Mutating a minibinder against Lipomyces protein yippee-like

The target is protein yippee-like from Lipomyces.

Target sequence: MYQSDIAAYRCRCAQFILAITPPISNLPHRDPSICGVPSIVIPRNDGRCVFIINADRDRKPTNLRRKDGNDERWFMYHCPRCNLAVAYDTADKEAAYTYILESALLRMDVD

Starting binder sequence: QYRFISPSVDLGTLIKLAYIYYETLIQGGTVHPSAKDEPEMKEALKIVEEEMKDRLEEFKKKKQ

Folding the sequences together gives this model.
Amino acid sequence: MYQSDIAAYRCRCAQFILAITPPISNLPHRDPSICGVPSIVIPRNDGRCVFIINADRDRKPTNLRRKDGNDERWFMYHCPRCNLAVAYDTADKEAAYTYILESALLRMDVD
Amino acid sequence: QYRFISPSVDLGTLIKLAYIYYETLIQGGTVHPSAKDEPEMKEALKIVEEEMKDRLEEFKKKKQ
């Protein structure tokens, strides 16, 4: 018998954004020596981590500077209600990870 | 490489996620697939699609 451990997260504007197992508190943070923007790492190719994201994904990337001096392309996800940036991919297709902007989401349901 | 430690996700949990997916779609959300090509997730989606068939049919009628 399995217990459900689905966590839900909303934008600051209250729009539902993410449902995921496990909760993002159990997921690794992106290495801060590479990226100064606090990011949670969701592995897309791991059946132990399954999620649904309700957000608008940009078709064109935004260029960002990594701490090592190299540029990185971000395909941003935006809240469908208020357009706040909530997540990003670093590849257009077959991304290994989706990164959550930690400060953009608030836990629903549990507290 | 990121170290990830989590228990396996059972079918019951995947079915709950599939309900959230279809409910969000009915409410007009812009939902992106995640792990939809995984066999267990495909199974969960089929189960929920059948279970919500009447609601999904009504949703399709309203979208016209």
């Amino acid at each position: 018998m399995y217990q459900s451990d689905i966590a839900a997260y909303r934008c600051r504007c209250a729009q539902f954004i993410l449902a995921i197992t496990p909760p993002i508190s159990n997921l690794p943070h992106r290495d801060p020596s590479i990226c100064g923007v606090p990011s949670i790492v969701i592995p897309r190719n791991d059946g132990r981590c399954v999620f649904i994201i309700n957000a608008d994904r940009d078709r064109k990337p935004t260029n960002l500077r990594r701490k090592d001096g190299n540029d990185e392309r971000w395909f941003m996800y935006h809240c469908p209600r208020c357009n706040l940036a909530v997540a990003y991919d670093t590849a257009d297709k077959e991304a290994a990870y989706t990164y959550i902007l930690e400060s953009a989401l608030l836990r629903m349901d549990v507290d | 490489q990121y170290r990830f430690i989590s228990p396996s996700v059972d079918l019951g949990t995947l079915i709950k996620l599939a309900y959230i997916y279809y409910e969000t779609l009915i409410q007009g959300g812009t939902v992106h697939p995640s792990a939809k090509d995984e066999p267990e997730m495909k199974e969960a989606l089929k189960i929920v699609e059948e279970e919500m068939k009447d609601r999904l049919e009504e949703f399709k009628k309203k979208k016209q």

Nothing here was measured: all structures and binding effects are computed predictions.

1. Binder Y2, in a loop, rests against target P28, R30, V41 and Y97, while binder G29, in another loop, grazes target N54. What does Y2W/G29H do to the starting binder?

Prediction: Computed binding goes down, and the complex cannot be modelled reliably. Both side chains grow, so crowding is plausible, but neither mutation can be singled out.

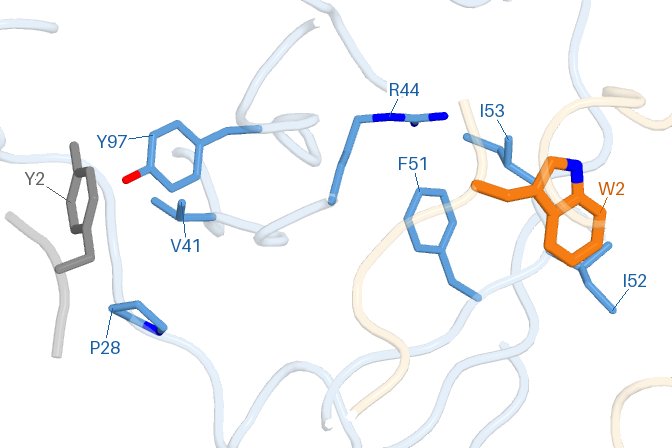
Y2W is overlaid on the earlier pose near target P28, V41 and Y97, with the old side chain gray, the new one orange and target residues blue. Throughout, dashed lines are the polar contacts of just the one model drawn; the text counts only contacts that most of the models share.

2. Binder K16, in helix 1, lies against target I6, and the binder's loop residue R3 has no stable partner. How does R3Y/K16L fare?

Prediction: The pair is predicted to impair binding greatly, leaving the binder's placement uncertain. Removing two positive charges may matter, though no contacts are available to confirm it.

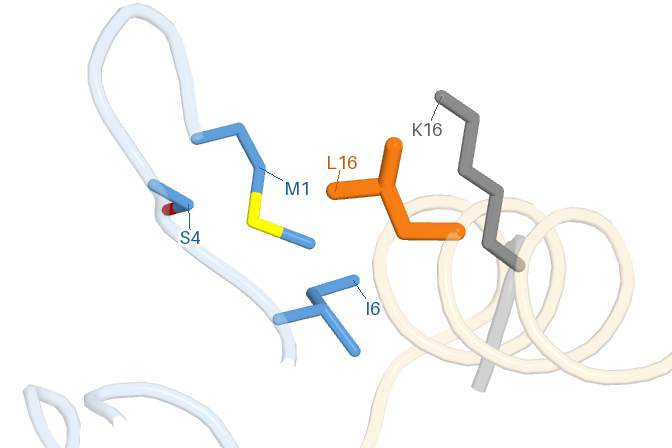
K16L is shown with target M1, S4 and I6.

3. Binder L17, in helix 1, sits among target I6, A19, V50 and I52. In the binder's loops, P7 brushes target R48, while H32 touches target I53 and Y77 and hydrogen-bonds to the backbones of I53 and A55. What follows from P7I/L17M/H32P?

Prediction: Computed binding drops sharply, with no dependable pose. Proline lacks both an amide hydrogen and histidine's ring, so it could undo the bonds at position 32, although the other mutations may contribute.

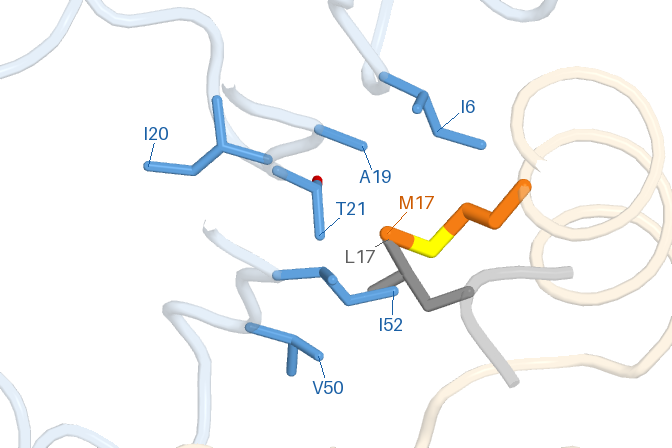
L17M is shown among target I6, A19, V50 and I52.

4. In the binder's loops, F4 contacts target L27, P28 and P43, and P33 only skims target R44. What is the effect of F4L/P33T?

Prediction: Computed binding goes up, and this variant becomes the parent sequence for further mutation. Binder L4 leans on target R48, and T33 hydrogen-bonds to the backbone of target F51, while binder D10 loses target Y2. Threonine's hydroxyl offers a bond that proline cannot, but leucine's fit could equally explain the gain.

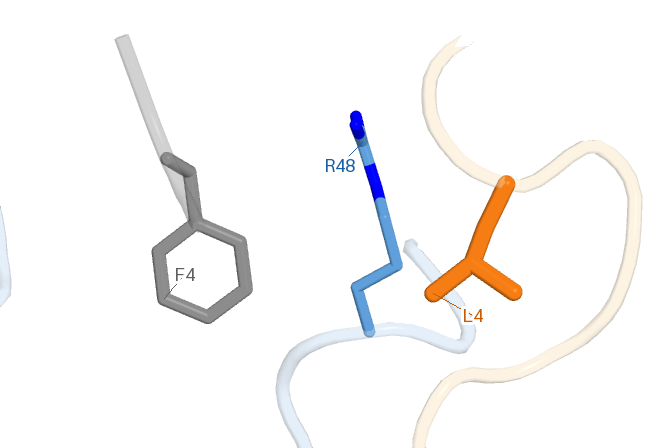
F4L is shown beside target R48, with the old binder overlaid on the new pose.

5. Binder P7 now has no lasting contact, while L17 still meets target I6, A19, V50 and I52. What happens with P7I/L17G?

Prediction: A large fall in computed binding follows, and the pose is unresolved. Glycine probably leaves the hydrophobic patch uncovered and loosens helix 1, though P7I may share the blame.

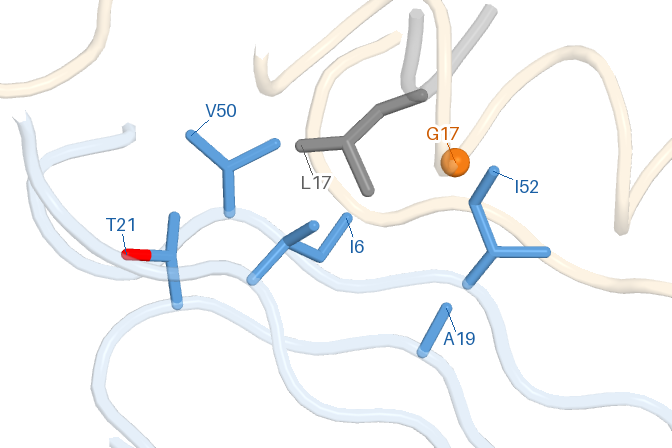
L17G is shown with target I6, A19, T21, V50 and I52.

6. One helical turn from L17 and its hydrophobic patch, binder I20 touches target F16 and A19. The binder's loop residue V31 grazes target I52, I53 and N54. How does L17I/I20T/V31A compare with the parent sequence?

Prediction: It is predicted to impair binding severely, and no reliable complex emerges. Reshaping one nonpolar side chain and shrinking two others may remove too much hydrophobic contact.

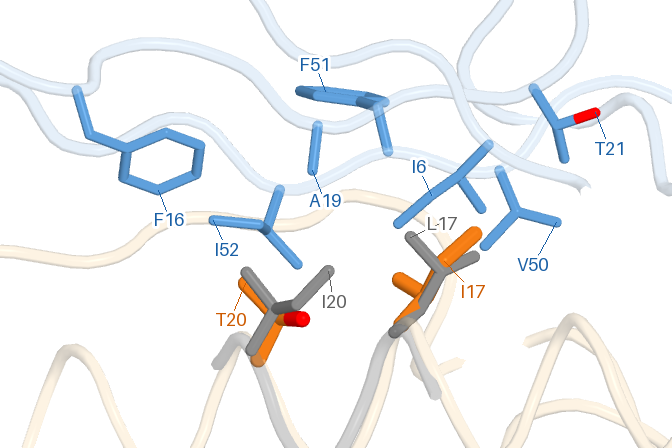
L17I and I20T are shown near target I6, F16, A19, V50 and I52.

7. Binder L17 covers the patch around target V50, and G29 lightly touches target N54. What does L17G/G29A do?

Prediction: Computed binding goes far down, without a trustworthy pose. Two trials with L17G and different accompanying mutations now agree, pointing to the missing leucine as the likely cause.

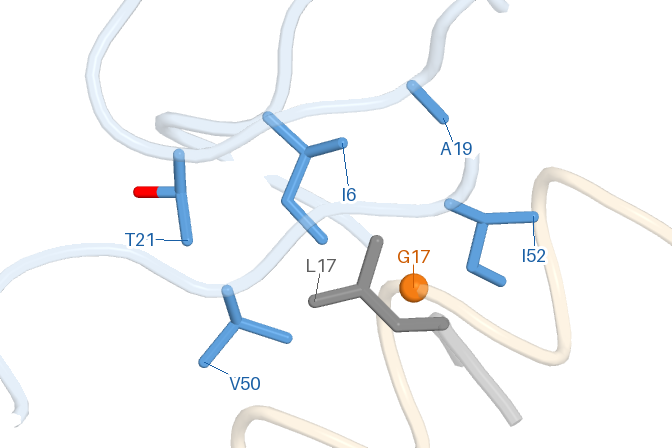
L17G is shown facing target I6, A19, V50 and I52.

8. Binder T24, in helix 1, contacts target F16 and N54, and G29 brushes that same asparagine. The binder's loop residue S34 touches target R44 and F51 and hydrogen-bonds to the latter's backbone. What comes of T24P/G29Q/S34L?

Prediction: These mutations are predicted to impair binding heavily, and the binder cannot be placed with confidence. Proline may distort the helix, while leucine cannot replace serine's hydroxyl beside the target strand.

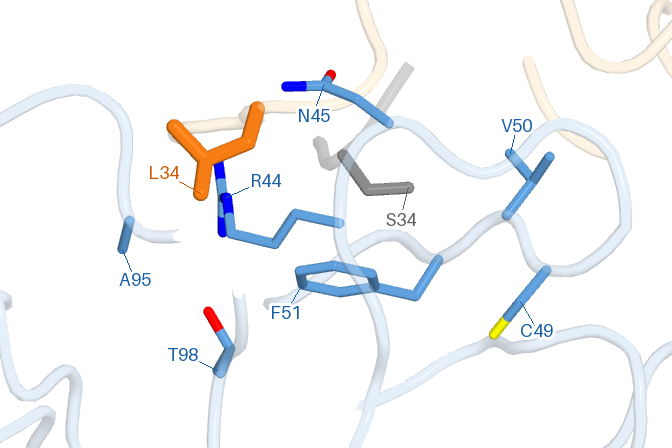
S34L is overlaid on the earlier pose near target R44, V50 and F51.

9. Binder K16 and L17 share target I6, with the leucine also reaching target A19, V50 and I52. Binder P7 has no regular partner. What is expected of P7R/K16E/L17I?

Prediction: Computed binding goes down. Binder R7 finds no steady partner, E16 keeps target I6, and I17 loses target A19, although binder I20 gains target I52. Isoleucine branches nearer the backbone and may fit less well, but the charge changes could also count.

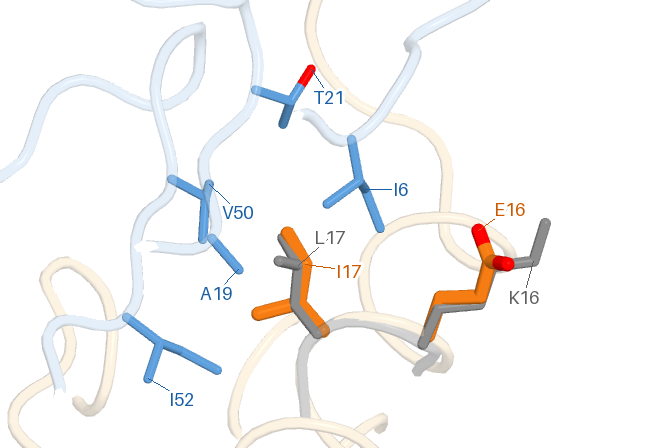
L17I and K16E are shown with target I6, A19, V50 and I52.

10. Binder L17 nestles against target I6, A19, V50 and I52, while V31 skims target I52 through N54. How does L17Y/V31T fare?

Prediction: Computed binding falls steeply, and the arrangement of the chains is uncertain. Tyrosine may be too long and polar for leucine's site, though V31T is not tested separately.

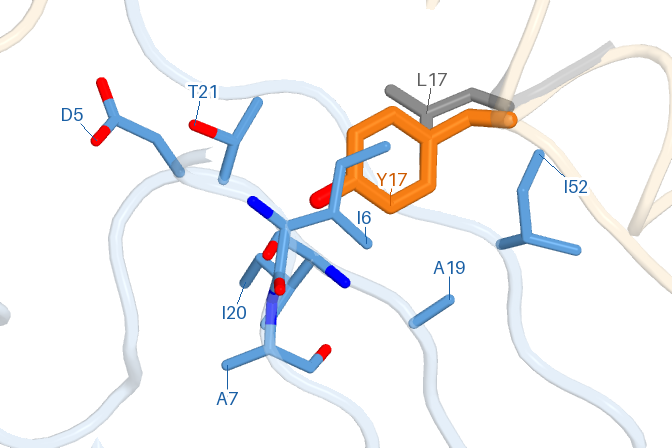
L17Y is overlaid on the earlier pose near target I6, A19, T21 and I52.

11. Binder L4 rests on target R48, G29 grazes target N54, and R3 makes no consistent contact. What does R3E/L4F/G29L bring?

Prediction: The combination is predicted to impair binding. Binder F4 spreads across target P22, L27, P28, P43, D46, R48 and C49, with a backbone hydrogen bond to the arginine. Binder L29 meets target N54, and S6 gains target P22. However, binder T24 loses target F16, and T30 loses its backbone bond to target N54. A disturbed loop around position 29, or the charge reversal at 3, may outweigh the added packing.

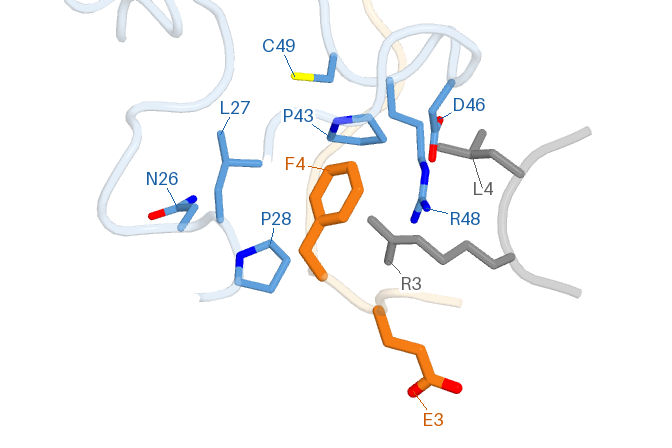
L4F and R3E are shown near target L27, P28, P43 and R48, with the old binder overlaid on the new pose.

12. Binder T13, in helix 1, touches target I6 beside the patch under binder L17, and S34 hydrogen-bonds to the backbone of target F51. What results from T13A/L17I/S34A?

Prediction: Computed binding declines. Binder A13 keeps target I6, while I17 trades target A19 and I52 for T21, and binder I20 and T33 pick up target I52. Binder A34 still touches target R44 and F51 but forms no hydrogen bonds. Those lost bonds and the shifted packing are plausible causes.

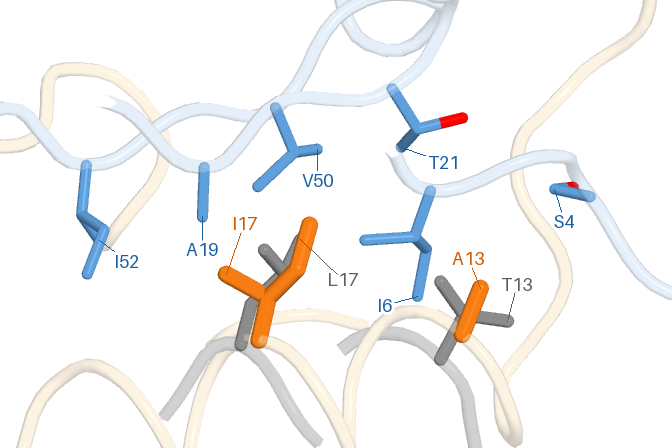
L17I and T13A are shown with target I6, A19, T21, V50 and I52.

13. Binder V31 brushes target I52 through N54, M41 in helix 2 just reaches target V50 and I52, and P7 lacks a stable contact. What happens with P7S/V31Y/M41L?

Prediction: The set is predicted to impair binding greatly, with no credible pose. Tyrosine might crowd the loop, but the faint original contacts do not explain so large a loss.

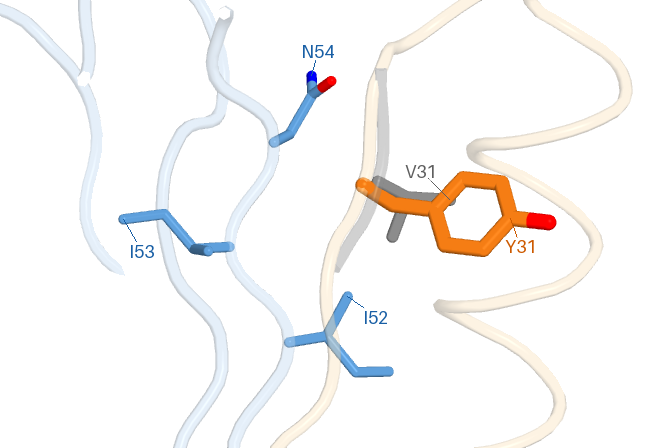
V31Y is shown beside target I52, I53 and N54.

14. Binder V9, in the loop before helix 1, contacts target T21, R48 and V50. Binder K16 meets target I6, and V31 skims target I52 through N54. What does V9P/K16R/V31P do?

Prediction: Computed binding goes up substantially, making this the parent sequence. Binder P9 retains target T21 and R48, R16 retains target I6, and P31 stays in light contact. Binder S6 gains target P22 and T30 adds a hydrogen bond to the backbone of target A55, while T24 loses target F16. The prolines may stiffen their loops in a suitable shape, although no single mutation can be credited.

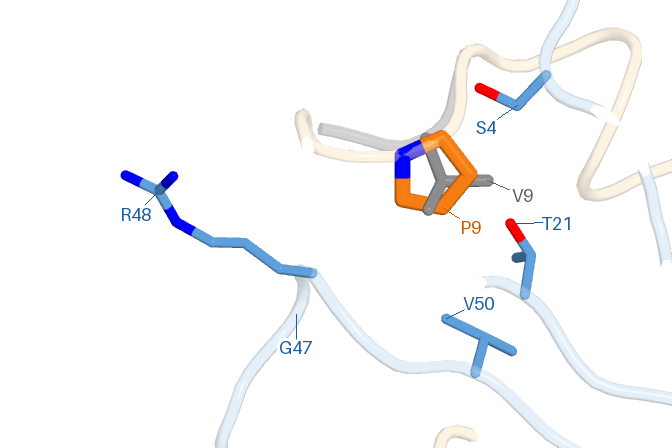
V9P is shown with target T21, R48 and V50.

15. In the binder's loops, S6 lies against target P22, S8 grazes target S4, G47 and R48, and D37 has no lasting contact. How does S6G/S8P/D37G compare?

Prediction: It is predicted to improve binding and is carried forward as the parent sequence. The backbone of binder G6 hydrogen-bonds to target R48, P8 brushes target G47 and R48, and G37 remains without a partner. The new bond or a better-set loop may account for the gain.

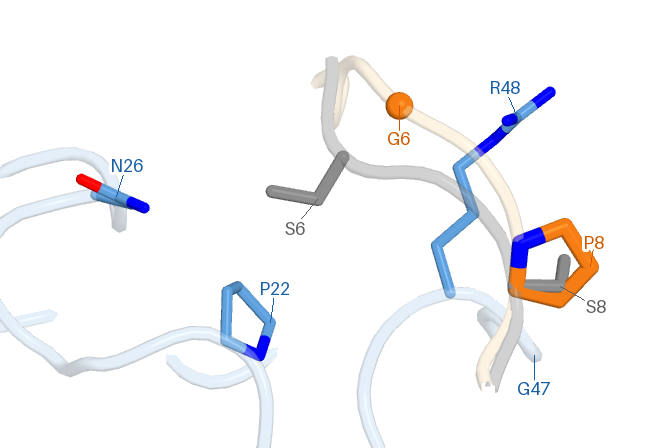
S6G and S8P are shown near target P22, G47 and R48.

16. Binder G6 bonds through its backbone to target R48, and T33 bonds to the backbone of target F51. What is the effect of G6S/T33V?

Prediction: Computed binding is essentially unchanged, and the parent sequence stays. Binder S6 keeps the bond to target R48, so that bond does not require glycine. Binder V33 exchanges its hydrogen bond for contact with target I52, while M41 loses target V50. The gains and losses may cancel.

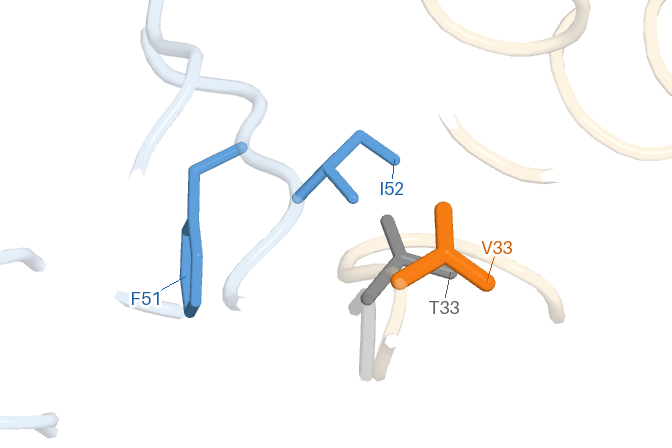
T33V is shown beside target F51 and I52.

17. Binder Y22 and Q27 in helix 1, and E40 in helix 2, make no sustained contact with the target. What follows from Y22V/Q27N/E40V?

Prediction: Computed binding goes down. The new residues also stay off the target, and binder P9 gains target V50, so contacts do not explain the loss. Valine and asparagine form helices relatively poorly and may weaken the fold.

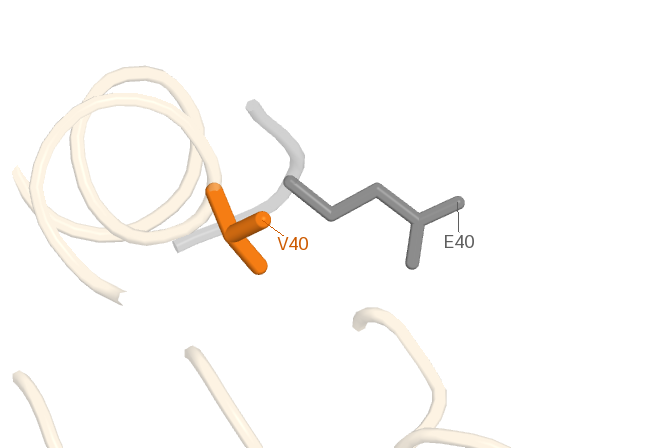
E40V is shown with no target residue close enough to draw.

18. Binder Y2 rests on target P28, V41 and Y97, and G29 lightly touches target N54. How does Y2F/G29Q fare?

Prediction: The pair is predicted to impair binding despite added contacts. Binder F2 keeps those partners and adds target P43, Q29 touches and hydrogen-bonds to target N54, and binder P7 reaches target Y2. The cost may lie in losing tyrosine's hydroxyl or glycine's backbone freedom.

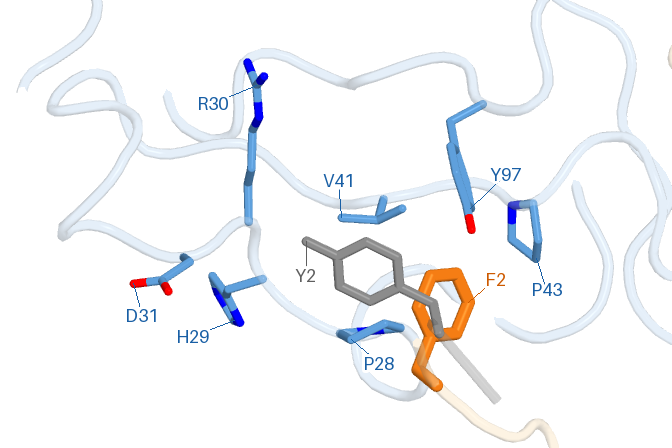
Y2F is shown among target P28, V41, P43 and Y97.

19. Binder L4 now contacts target L27, P43, D46, R48 and C49, while P31 grazes target I52 through N54. What does L4I/P31N do?

Prediction: Computed binding decreases. Binder I4 swaps target D46 for P22, N31 settles against target I52, and H32 loses its bond to the backbone of target A55. Removing proline may relax that loop, though the altered branching at position 4 could also matter.

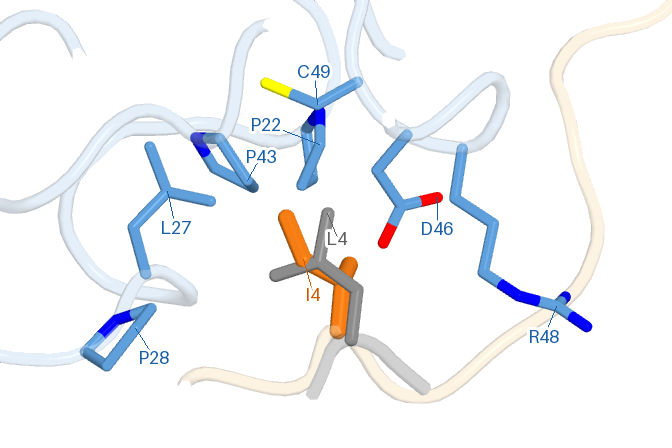
L4I is shown with target P22, L27, P43, D46, R48 and C49.

The best design comes from trial 15 and carries F4L/S6G/S8P/V9P/K16R/V31P/P33T/D37G. Its predicted binding is far better than the starting binder's, and its interface is modelled with confidence.

Final binder sequence: QYRLIGPPPDLGTLIRLAYIYYETLIQGGTPHTSAKGEPEMKEALKIVEEEMKDRLEEFKKKKQ

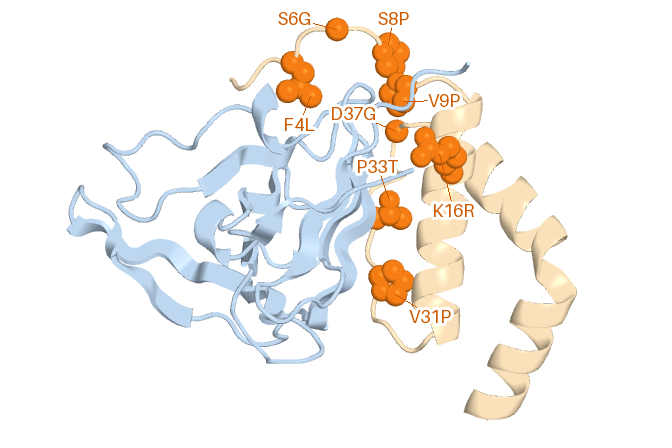
The final complex has the target in pale blue and the binder in pale orange, with side chains that differ from the start as orange spheres.

The predictions favor a nonpolar face on helix 1, where binder L14, L17, I20 and Y21 cover target I6, F16, A19, V50 and I52, flanked by binder T13 and R16. Leucine looks best suited to position 17: every replacement lowers computed binding, though always alongside other mutations.

They also favor a loop that hydrogen-bonds along the target strand from F51 to D56, using polar binder residues T30, H32 and T33, with a small S34 alongside. Valine appears tolerable at 33. Nearby, binder K36 forms a salt bridge with target E94, and M41 touches target V50. At the binder's N-terminal end, the preferred arrangement has aromatic Y2 against target P28, V41 and Y97, aliphatic L4 against target L27, P43 and R48, and a backbone bond from position 6 to that arginine. Prolines at binder positions 8, 9 and 31 accompany predicted gains.

Judging from the combined mutations, the predictions argue against replacing binder L17 or G29, putting proline at 24 or 32, removing the hydroxyl at 34, or adding poor helix formers even away from the interface. Extra contacts alone do not ensure better computed binding.